Substitutions in a minibinder against a Pseudomonas type III secretion protein

The target is a type III secretion protein from Pseudomonas.

Target sequence: MSREDDILQAFAMKLGLPGLKFDASRVCQLTVEGLKLALYDNRTRRSVTILCELADSSMSSGEVEDWQKFLFESQFQFLHKDTPVVGFNSASGEMVAMNHIADDELSLSRLCAKLNELIEWVLEGAHQFSMRSRAAFIGLTSPTYQPANSLRRGHHA

Starting binder sequence: DRREMERRKRELREELEELKEEEIEMVEIVEEEEEEEEEVIEFSAAAFLLILLRIELEDVEDEEEFEEIEERIERRIRAYREEMRERR

Backbone model:
Amino acid sequence: MSREDDILQAFAMKLGLPGLKFDASRVCQLTVEGLKLALYDNRTRRSVTILCELADSSMSSGEVEDWQKFLFESQFQFLHKDTPVVGFNSASGEMVAMNHIADDELSLSRLCAKLNELIEWVLEGAHQFSMRSRAAFIGLTSPTYQPANSLRRGHHA
Amino acid sequence: DRREMERRKRELREELEELKEEEIEMVEIVEEEEEEEEEVIEFSAAAFLLILLRIELEDVEDEEEFEEIEERIERRIRAYREEMRERR
Repeated sequence: MSREDDILQAFAMKLGLPGLKFDASRVCQLTVEGLKLALYDNRTRRSVTILCELADSSMSSGEVEDWQKFLFESQFQFLHKDTPVVGFNSASGEMVAMNHIADDELSLSRLCAKLNELIEWVLEGAHQFSMRSRAAFIGLTSPTYQPANSLRRGHHA
Repeated sequence: DRREMERRKRELREELEELKEEEIEMVEIVEEEEEEEEEVIEFSAAAFLLILLRIELEDVEDEEEFEEIEERIERRIRAYREEMRERR
């Protein structure tokens, strides 16, 4: 049983979810109210990747395209910050946000901190996109996108 | 001093647990109203964030680590209470 298995088992115990473990592909999936999360143990690169799907089934096809553009723009605007990487999962057809945790930095506490950062980033991004889309809909020039750390995170609900 | 840190750590842990329990109860009430759903229970995002912070707090051993997470926890608690006030 690897160290990564031990850490995930400890995490599962703290959550009360004894079935939370890496499968044969070294993937562990977890759903949190509207958020699909996954952990991937990349043994070749000696890292654990945490992922969050950026799906919103209520979006029209035009909104999905705008959402994707917004996500790509956010990558450039925060070039000097440690922001999640955004990619496309062709198997699910969904955009994903991800962070990587090197094995030598991995611990239960570090996993929890990185998951917290990822989820907060996703929720803030969805909020900012919603505000930008509403402003564009009513014909106003959208304000310049601001870094997430300049806005209150607690209002994402 | 270390005795003061342990006291503050215990107080924060208790507060996080209280808020987590309140959030879980709120989610459970909603699920009961939707009786048609499967019996799969999912964490709410608010509850999950509180749980993650509690796990981090339990793992803290030195004063510098504690002060860093203490600020994050206090900020999260204030945001959660403001959200709860708006939901009522």

All structures and binding changes described here are computed predictions, and none has been measured.

Should I prioritize F48V with D59N when choosing which binders to make? There is no particular reason to, as predicted binding is about the same. In the binder's second helix, F48 fills a hydrophobic patch formed by target F11, L15, L30, V32, L37 and I119, of which valine reaches only V32. Binder D59 rests against target S109, while asparagine just grazes L108 and S109. The contacts do not explain why losing so much packing costs so little. The starting design remains the reference, the best design so far and the basis for the next variant.

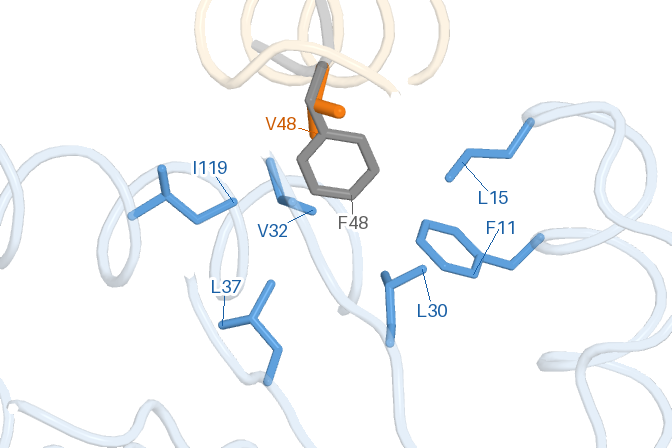
Binder substitution F48V, with the old side chain in gray, the new one in orange, and target F11, L15, L30, V32, L37 and I119 in blue. Throughout, dashed lines are the polar contacts of just the one model drawn; the text counts only contacts that most of the models share.

Does L53H with E56D improve binding, or is it a liability? It is predicted to be a large liability. In the reference's second helix, L53 skims target N116 and E56 lies against target C112 and A113. The variant cannot be placed reliably on the target, so its contacts are unknown. Both new residues favor helices less than those they replace, which may unsettle this stretch.

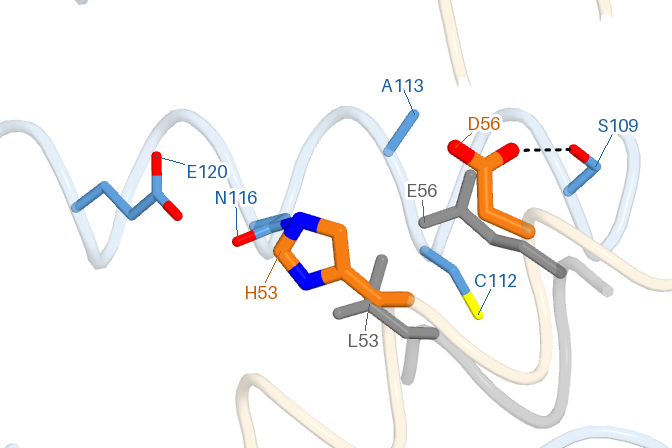
Binder substitutions E56D and L53H, with target S109, C112, A113, N116 and E120.

Does combining I41R, F43L and L50F sacrifice binding strength? No, predicted strength improves. In the loop before the binder's second helix, I41 has no lasting contact, whereas arginine brushes target L17 and T31. Leucine at 43 gives up the phenylalanine's packing against target L15 and L17 but keeps the backbone hydrogen bond with target E33. Binder position 50 makes no stable contact either way, and F48 loses target L37. These contacts do not account for the gain, and no single substitution can be credited. All three are carried into the new reference.

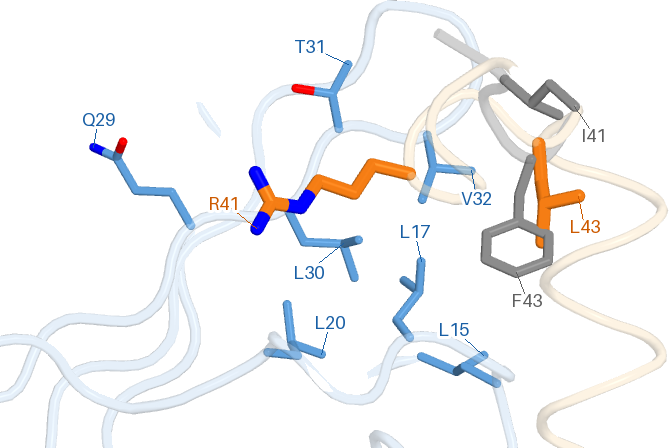
Binder substitutions F43L and I41R, with target residues including L15, L17, T31 and V32.

Is a variant with V40L, R41F and E56R worth prioritizing? No, predicted binding falls. Binder loop position 40 stays out of the interface, and F41 settles against target L17. R56 keeps the glutamate's contacts with target C112 and A113 and adds a hydrogen bond to N116. Elsewhere, binder R72 gains a salt bridge with target E120, but binder A45 loses its backbone hydrogen bond to target E33. That loss may matter more than the additions, though the cause is not isolated.

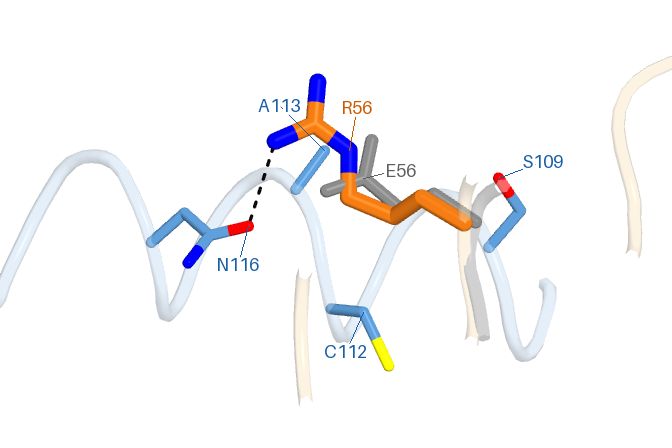
Binder substitution E56R, with target S109, C112, A113 and N116.

Is A45I with L52V an improvement or a liability? It improves predicted binding. Early in the binder's second helix, A45 offers only a backbone hydrogen bond to target E33. Isoleucine keeps that bond and adds packing against target V32, E33 and Y145. Valine at 52 retains target F11 and C112 but no longer reaches L115 and N116. The binder shifts, bringing its L43 onto target L15 and its L53 and R72 to target N116, while its E58 loses a salt bridge with target K14. More nonpolar surface at 45 and less bulk at 52 plausibly let the helix seat better. This variant becomes the reference.

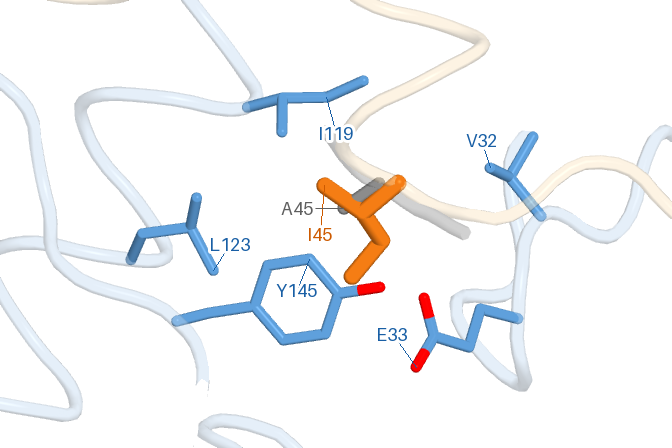
Binder substitution A45I, with target V32, E33, I119, L123 and Y145.

Do the binder substitutions E33A and E56M sacrifice binding strength? Yes, modelled strength drops. The binder's own position 33, in its first helix, makes no lasting contact before or after. Methionine at 56 touches target C112 as well as A113, but binder I45 loses target Y145, and binder L53 and R72 let go of target N116. The local gain seems to come at the expense of the wider fit.

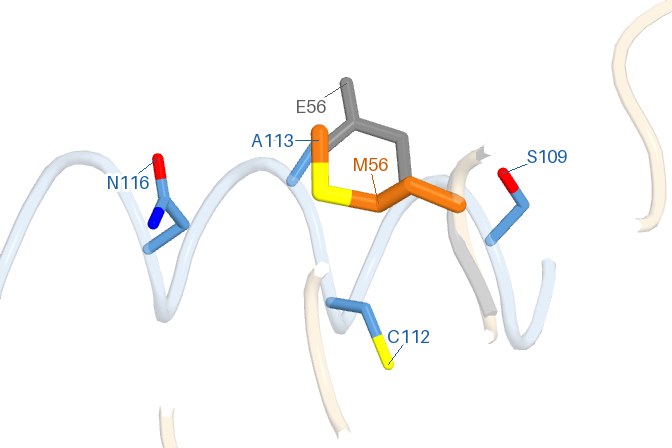
Binder substitution E56M, with target S109, C112, A113 and N116.

Should M26N, E31A and I55V together move up my list of binders to make? Not especially, since expected binding is essentially unchanged. Binder positions 26 and 31, in the first helix, stay out of contact. In the second helix, V55 meets target K14, L108 and C112 just as isoleucine does, which suggests that the smaller branched side chain is enough. The reference stands.

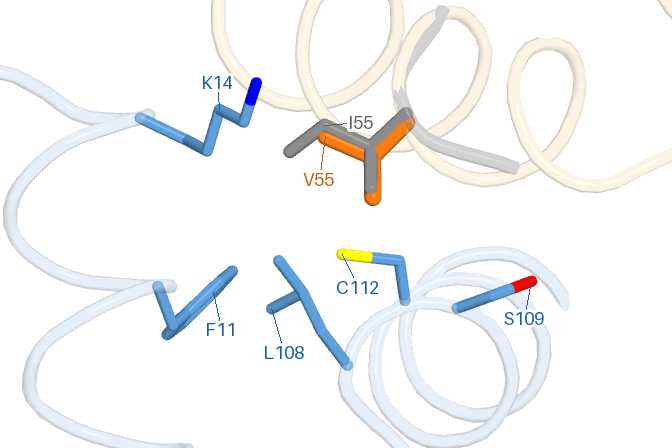
Binder substitution I55V, with target F11, K14, L108, S109 and C112.

Do F48K, D59K and A79V improve binding, or are they a liability? Together they are a severe predicted liability, and no trustworthy bound arrangement emerges. In the reference, F48 sits among target F11, L15, L30, V32 and I119, D59 meets target S109, and A79 in the third helix meets target Q146. Burying a charged lysine in the hydrophobic patch is a likely cause, consistent with the tolerance of nonpolar valine at 48, but the other substitutions may contribute.

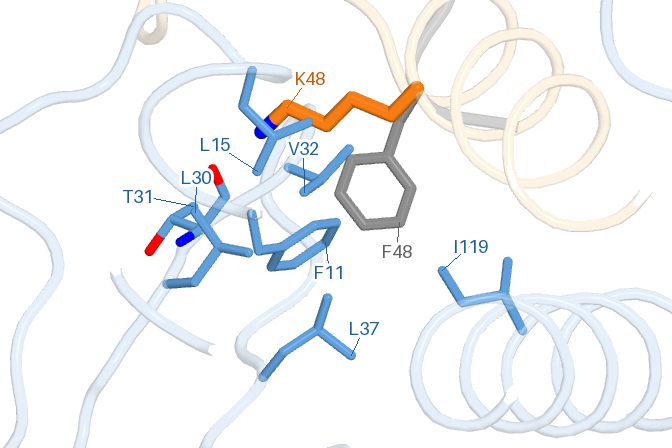
Binder substitution F48K, overlaid on the reference's bound position, with target residues including F11, L15, L30, V32 and I119.

Is binding strength sacrificed by E42L, S44Y and I45V? Yes, a great deal of it in the prediction. In the reference's loop, E42 has no stable partner and S44 lightly touches target V32, E33 and Y145, the same residues that binder I45 presses against. The variant's placement is too uncertain to assign contacts. Tyrosine might crowd this corner while valine covers less of it.

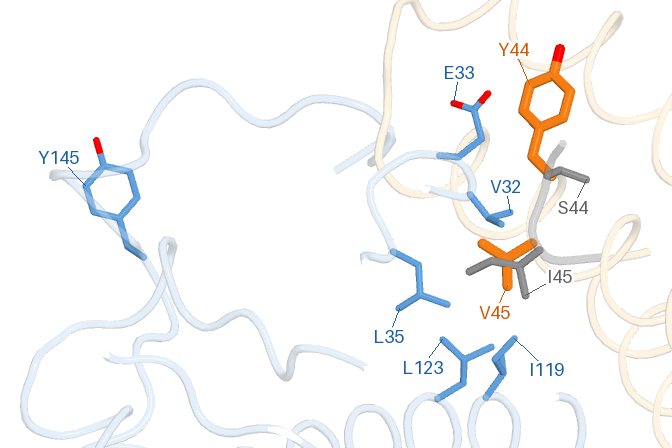
Binder substitutions I45V and S44Y, with target V32, E33, L35, I119, L123 and Y145.

Should I give priority to V52M with R76Y? No, predicted binding falls sharply. Methionine at 52 adds target L15 to the valine's F11 and C112, but the binder shifts, and its L43 and I45 lose target L15 and Y145 respectively. In the third helix, R76 forms a salt bridge with target E120, hydrogen-bonds to the Q146 backbone and lies against A148. Tyrosine trades all of this for contact with target L151. Either extra length at 52 or a neutral ring at 76 could be responsible.

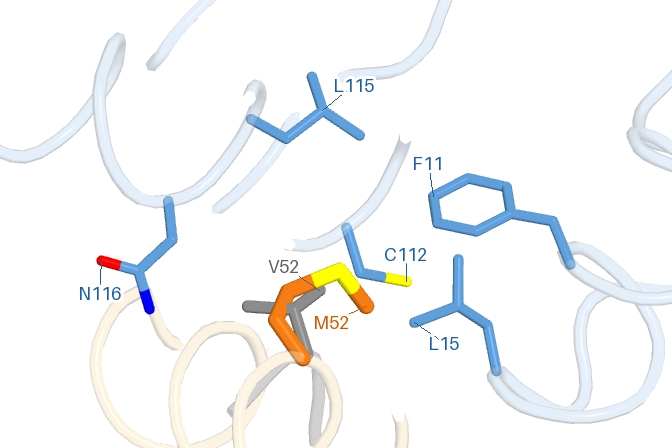
Binder substitution V52M, with target F11, L15, C112, L115 and N116.

Does E65S with E71R help binding or hinder it? Neither, as the pair is computed to be neutral. Both positions lie in the binder's third helix and have no persistent target contact in either form. Elsewhere, binder I55 and E56 pick up target F11 and C112, while contacts to target N116 and N149 lapse, perhaps balancing out. The pair is not kept.

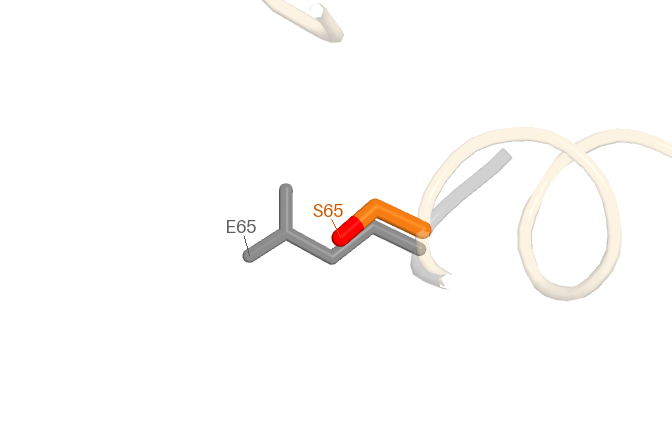
Binder substitution E65S, with no target residue near enough to draw.

Do R72K, R76M and E83S cost binding strength? No, predicted strength is preserved. All three lie in the binder's third helix. K72 touches target N116 without the arginine's hydrogen bond. M76 gives up the salt bridge to target E120 and the bond to Q146, and leans on Y145. S83 keeps a hydrogen bond to the target Q146 backbone but loses the glutamate's packing along T144 to Q146. New hydrogen bonds from binder E42 to the backbone of target E33 and G34 may compensate. R76 thus appears replaceable, although the reference stays as it is.

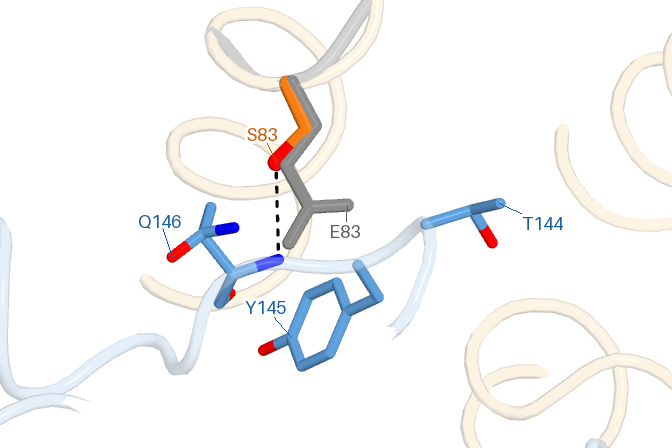
Binder substitution E83S, with target T144, Y145 and Q146.

Does E38Y with I55V deserve priority? Not particularly, for modelled binding stays level. Binder loop position 38 does not engage the target as either residue. V55 again holds target K14, L108 and C112, supporting the idea that isoleucine's extra carbon is dispensable. Neither substitution is carried forward.

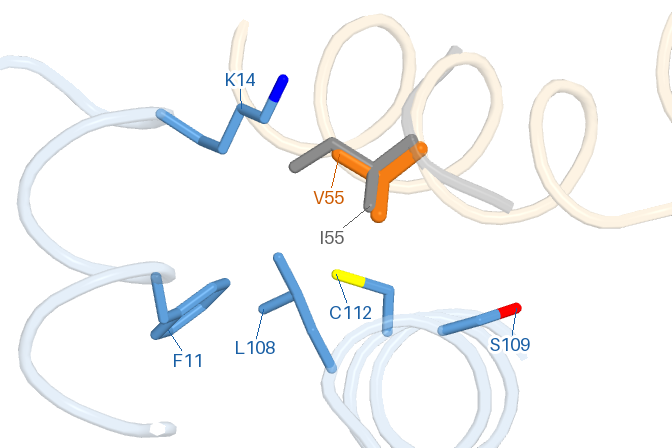
Binder substitution I55V, beside target F11, K14, L108, S109 and C112.

Does E23A with E58Q improve binding, or is it a liability? It is a major predicted liability, leaving no dependable placement on the target. Neither E23 in the first helix nor E58 in the second has a steady partner on the target in the reference, so the contacts do not explain this. Removing negative charge might weaken a loose attraction to target K14 or disturb the binder's own fold.

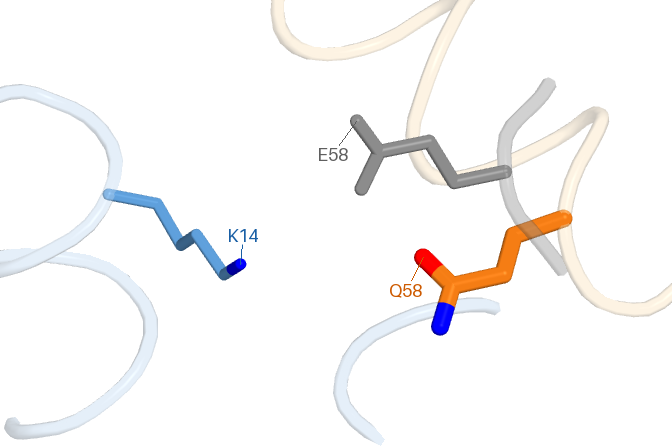
Binder substitution E58Q, with target K14.

Does E56R with E86Q give up binding strength? Yes, computed strength declines. R56 adds target C112 and a hydrogen bond to N116 to the existing A113 contact, but binder L53 and R72 lose N116, and binder I45 loses target Y145. Near the end of the third helix, Q86 drops the glutamate's faint contact with target P143 and Q146. Every variant replacing E56 has fared worse, which suggests a preference for glutamate, though each carries other substitutions too.

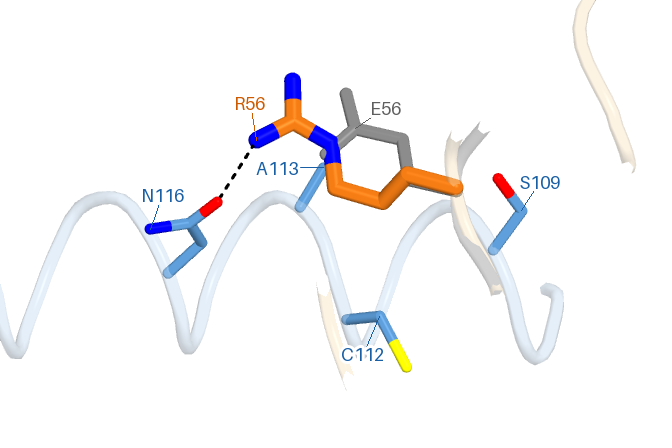
Binder substitution E56R, beside target S109, C112, A113 and N116.

Should I prioritize a binder carrying V52Y, R72F and E83N? No, expected binding falls steeply. In the reference, V52 fits against target F11 and C112, R72 hydrogen-bonds to target N116, and E83 lies along target T144 to Q146. The variant yields no reliable complex. Tyrosine may be too large at 52, in line with the methionine variant, and phenylalanine at 72 would also remove a polar partner for target N116.

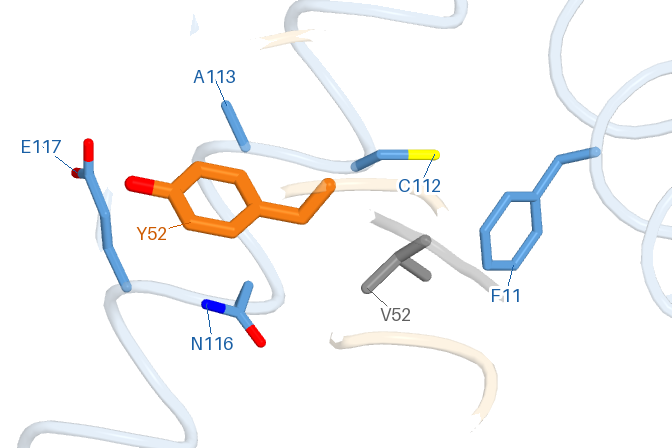
Binder substitution V52Y, with target F11, C112, A113, N116 and E117.

Is I55V with R81K a benefit or a liability? Neither, since the predicted effect is neutral. V55 once more keeps the contacts with target K14, L108 and C112. Position 81, in the binder's third helix, retains its positive charge and stays clear of the interface. These conservative changes leave the reference in place.

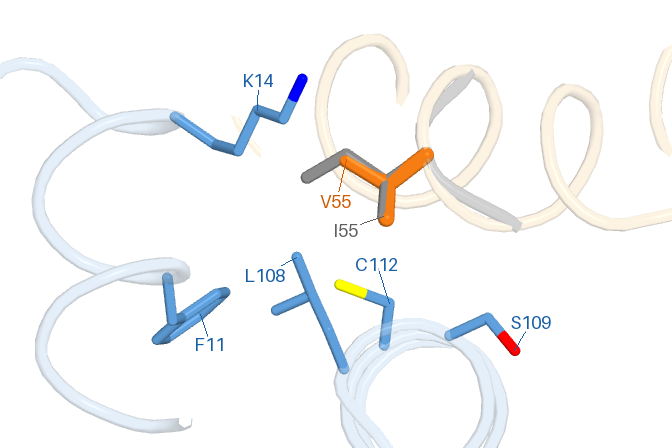
Binder substitution I55V, near target F11, K14, L108, S109 and C112.

Does E23Y with E86K sacrifice binding strength? Yes, the predicted loss is large. Binder position 23 remains out of contact, and K86 loses the glutamate's glancing contact with target P143 and Q146. The binder shifts, and its R72, R75 and R76 lose hydrogen bonds to target N116, N149 and Q146 respectively. Charge reversal at 86 may displace the third helix, but both variants replacing E23 fare very poorly, so an indirect effect from that position is also possible.

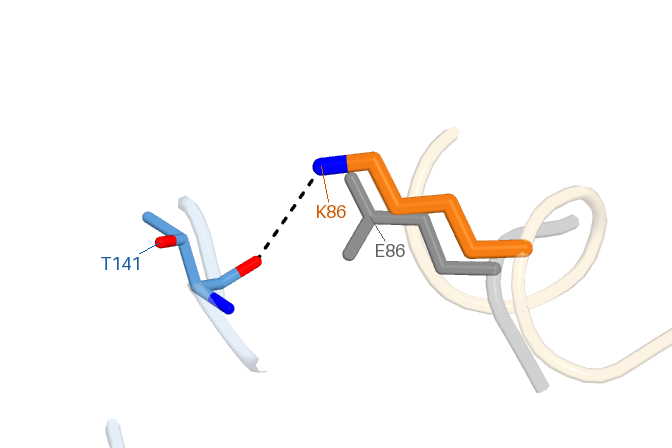
Binder substitution E86K, with the reference binder overlaid on the new bound position, near target T141.

The best design overall carries I41R, F43L, A45I, L50F and L52V. It is predicted to bind far better than the starting design, and its interface is modelled with confidence.

Final binder sequence: DRREMERRKRELREELEELKEEEIEMVEIVEEEEEEEEEVRELSIAAFLFIVLRIELEDVEDEEEFEEIEERIERRIRAYREEMRERR

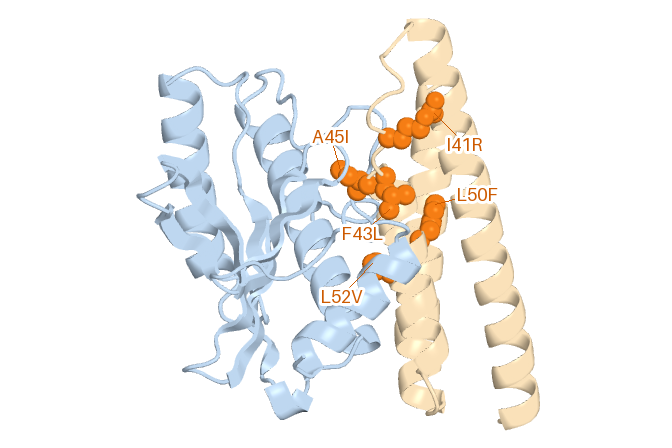
The whole final complex, with the target in pale blue, the binder in pale orange, and side chains that differ from the start as orange spheres.

The predictions favor a binder whose second helix lays nonpolar side chains across target F11, L15, V32, C112 and I119. On the binder, that means isoleucine at 45, reaching target V32 and Y145, paired with a compact valine at 52. Position 48 suits a hydrophobic residue, with phenylalanine covering more surface and valine tolerated in the starting design. Either isoleucine or valine serves at 55, and L49, I51 and L53 complete the face.

Around this core, the favored design holds target E33 through the backbone of binder positions 43 and 45, and keeps glutamate at 56 beside target A113. The binder's R72, R75, R76 and E83 add polar contacts to target N116, E120 and the loop from T144 to N149, with some room for substitution. The predictions argue against a charge at binder position 48, long or aromatic side chains at 52, added bulk at 44 alongside a smaller 45, and replacing the glutamates at 23, 56, 58 and 86. Each of these cautions is inferred from variants that change more than one residue at once.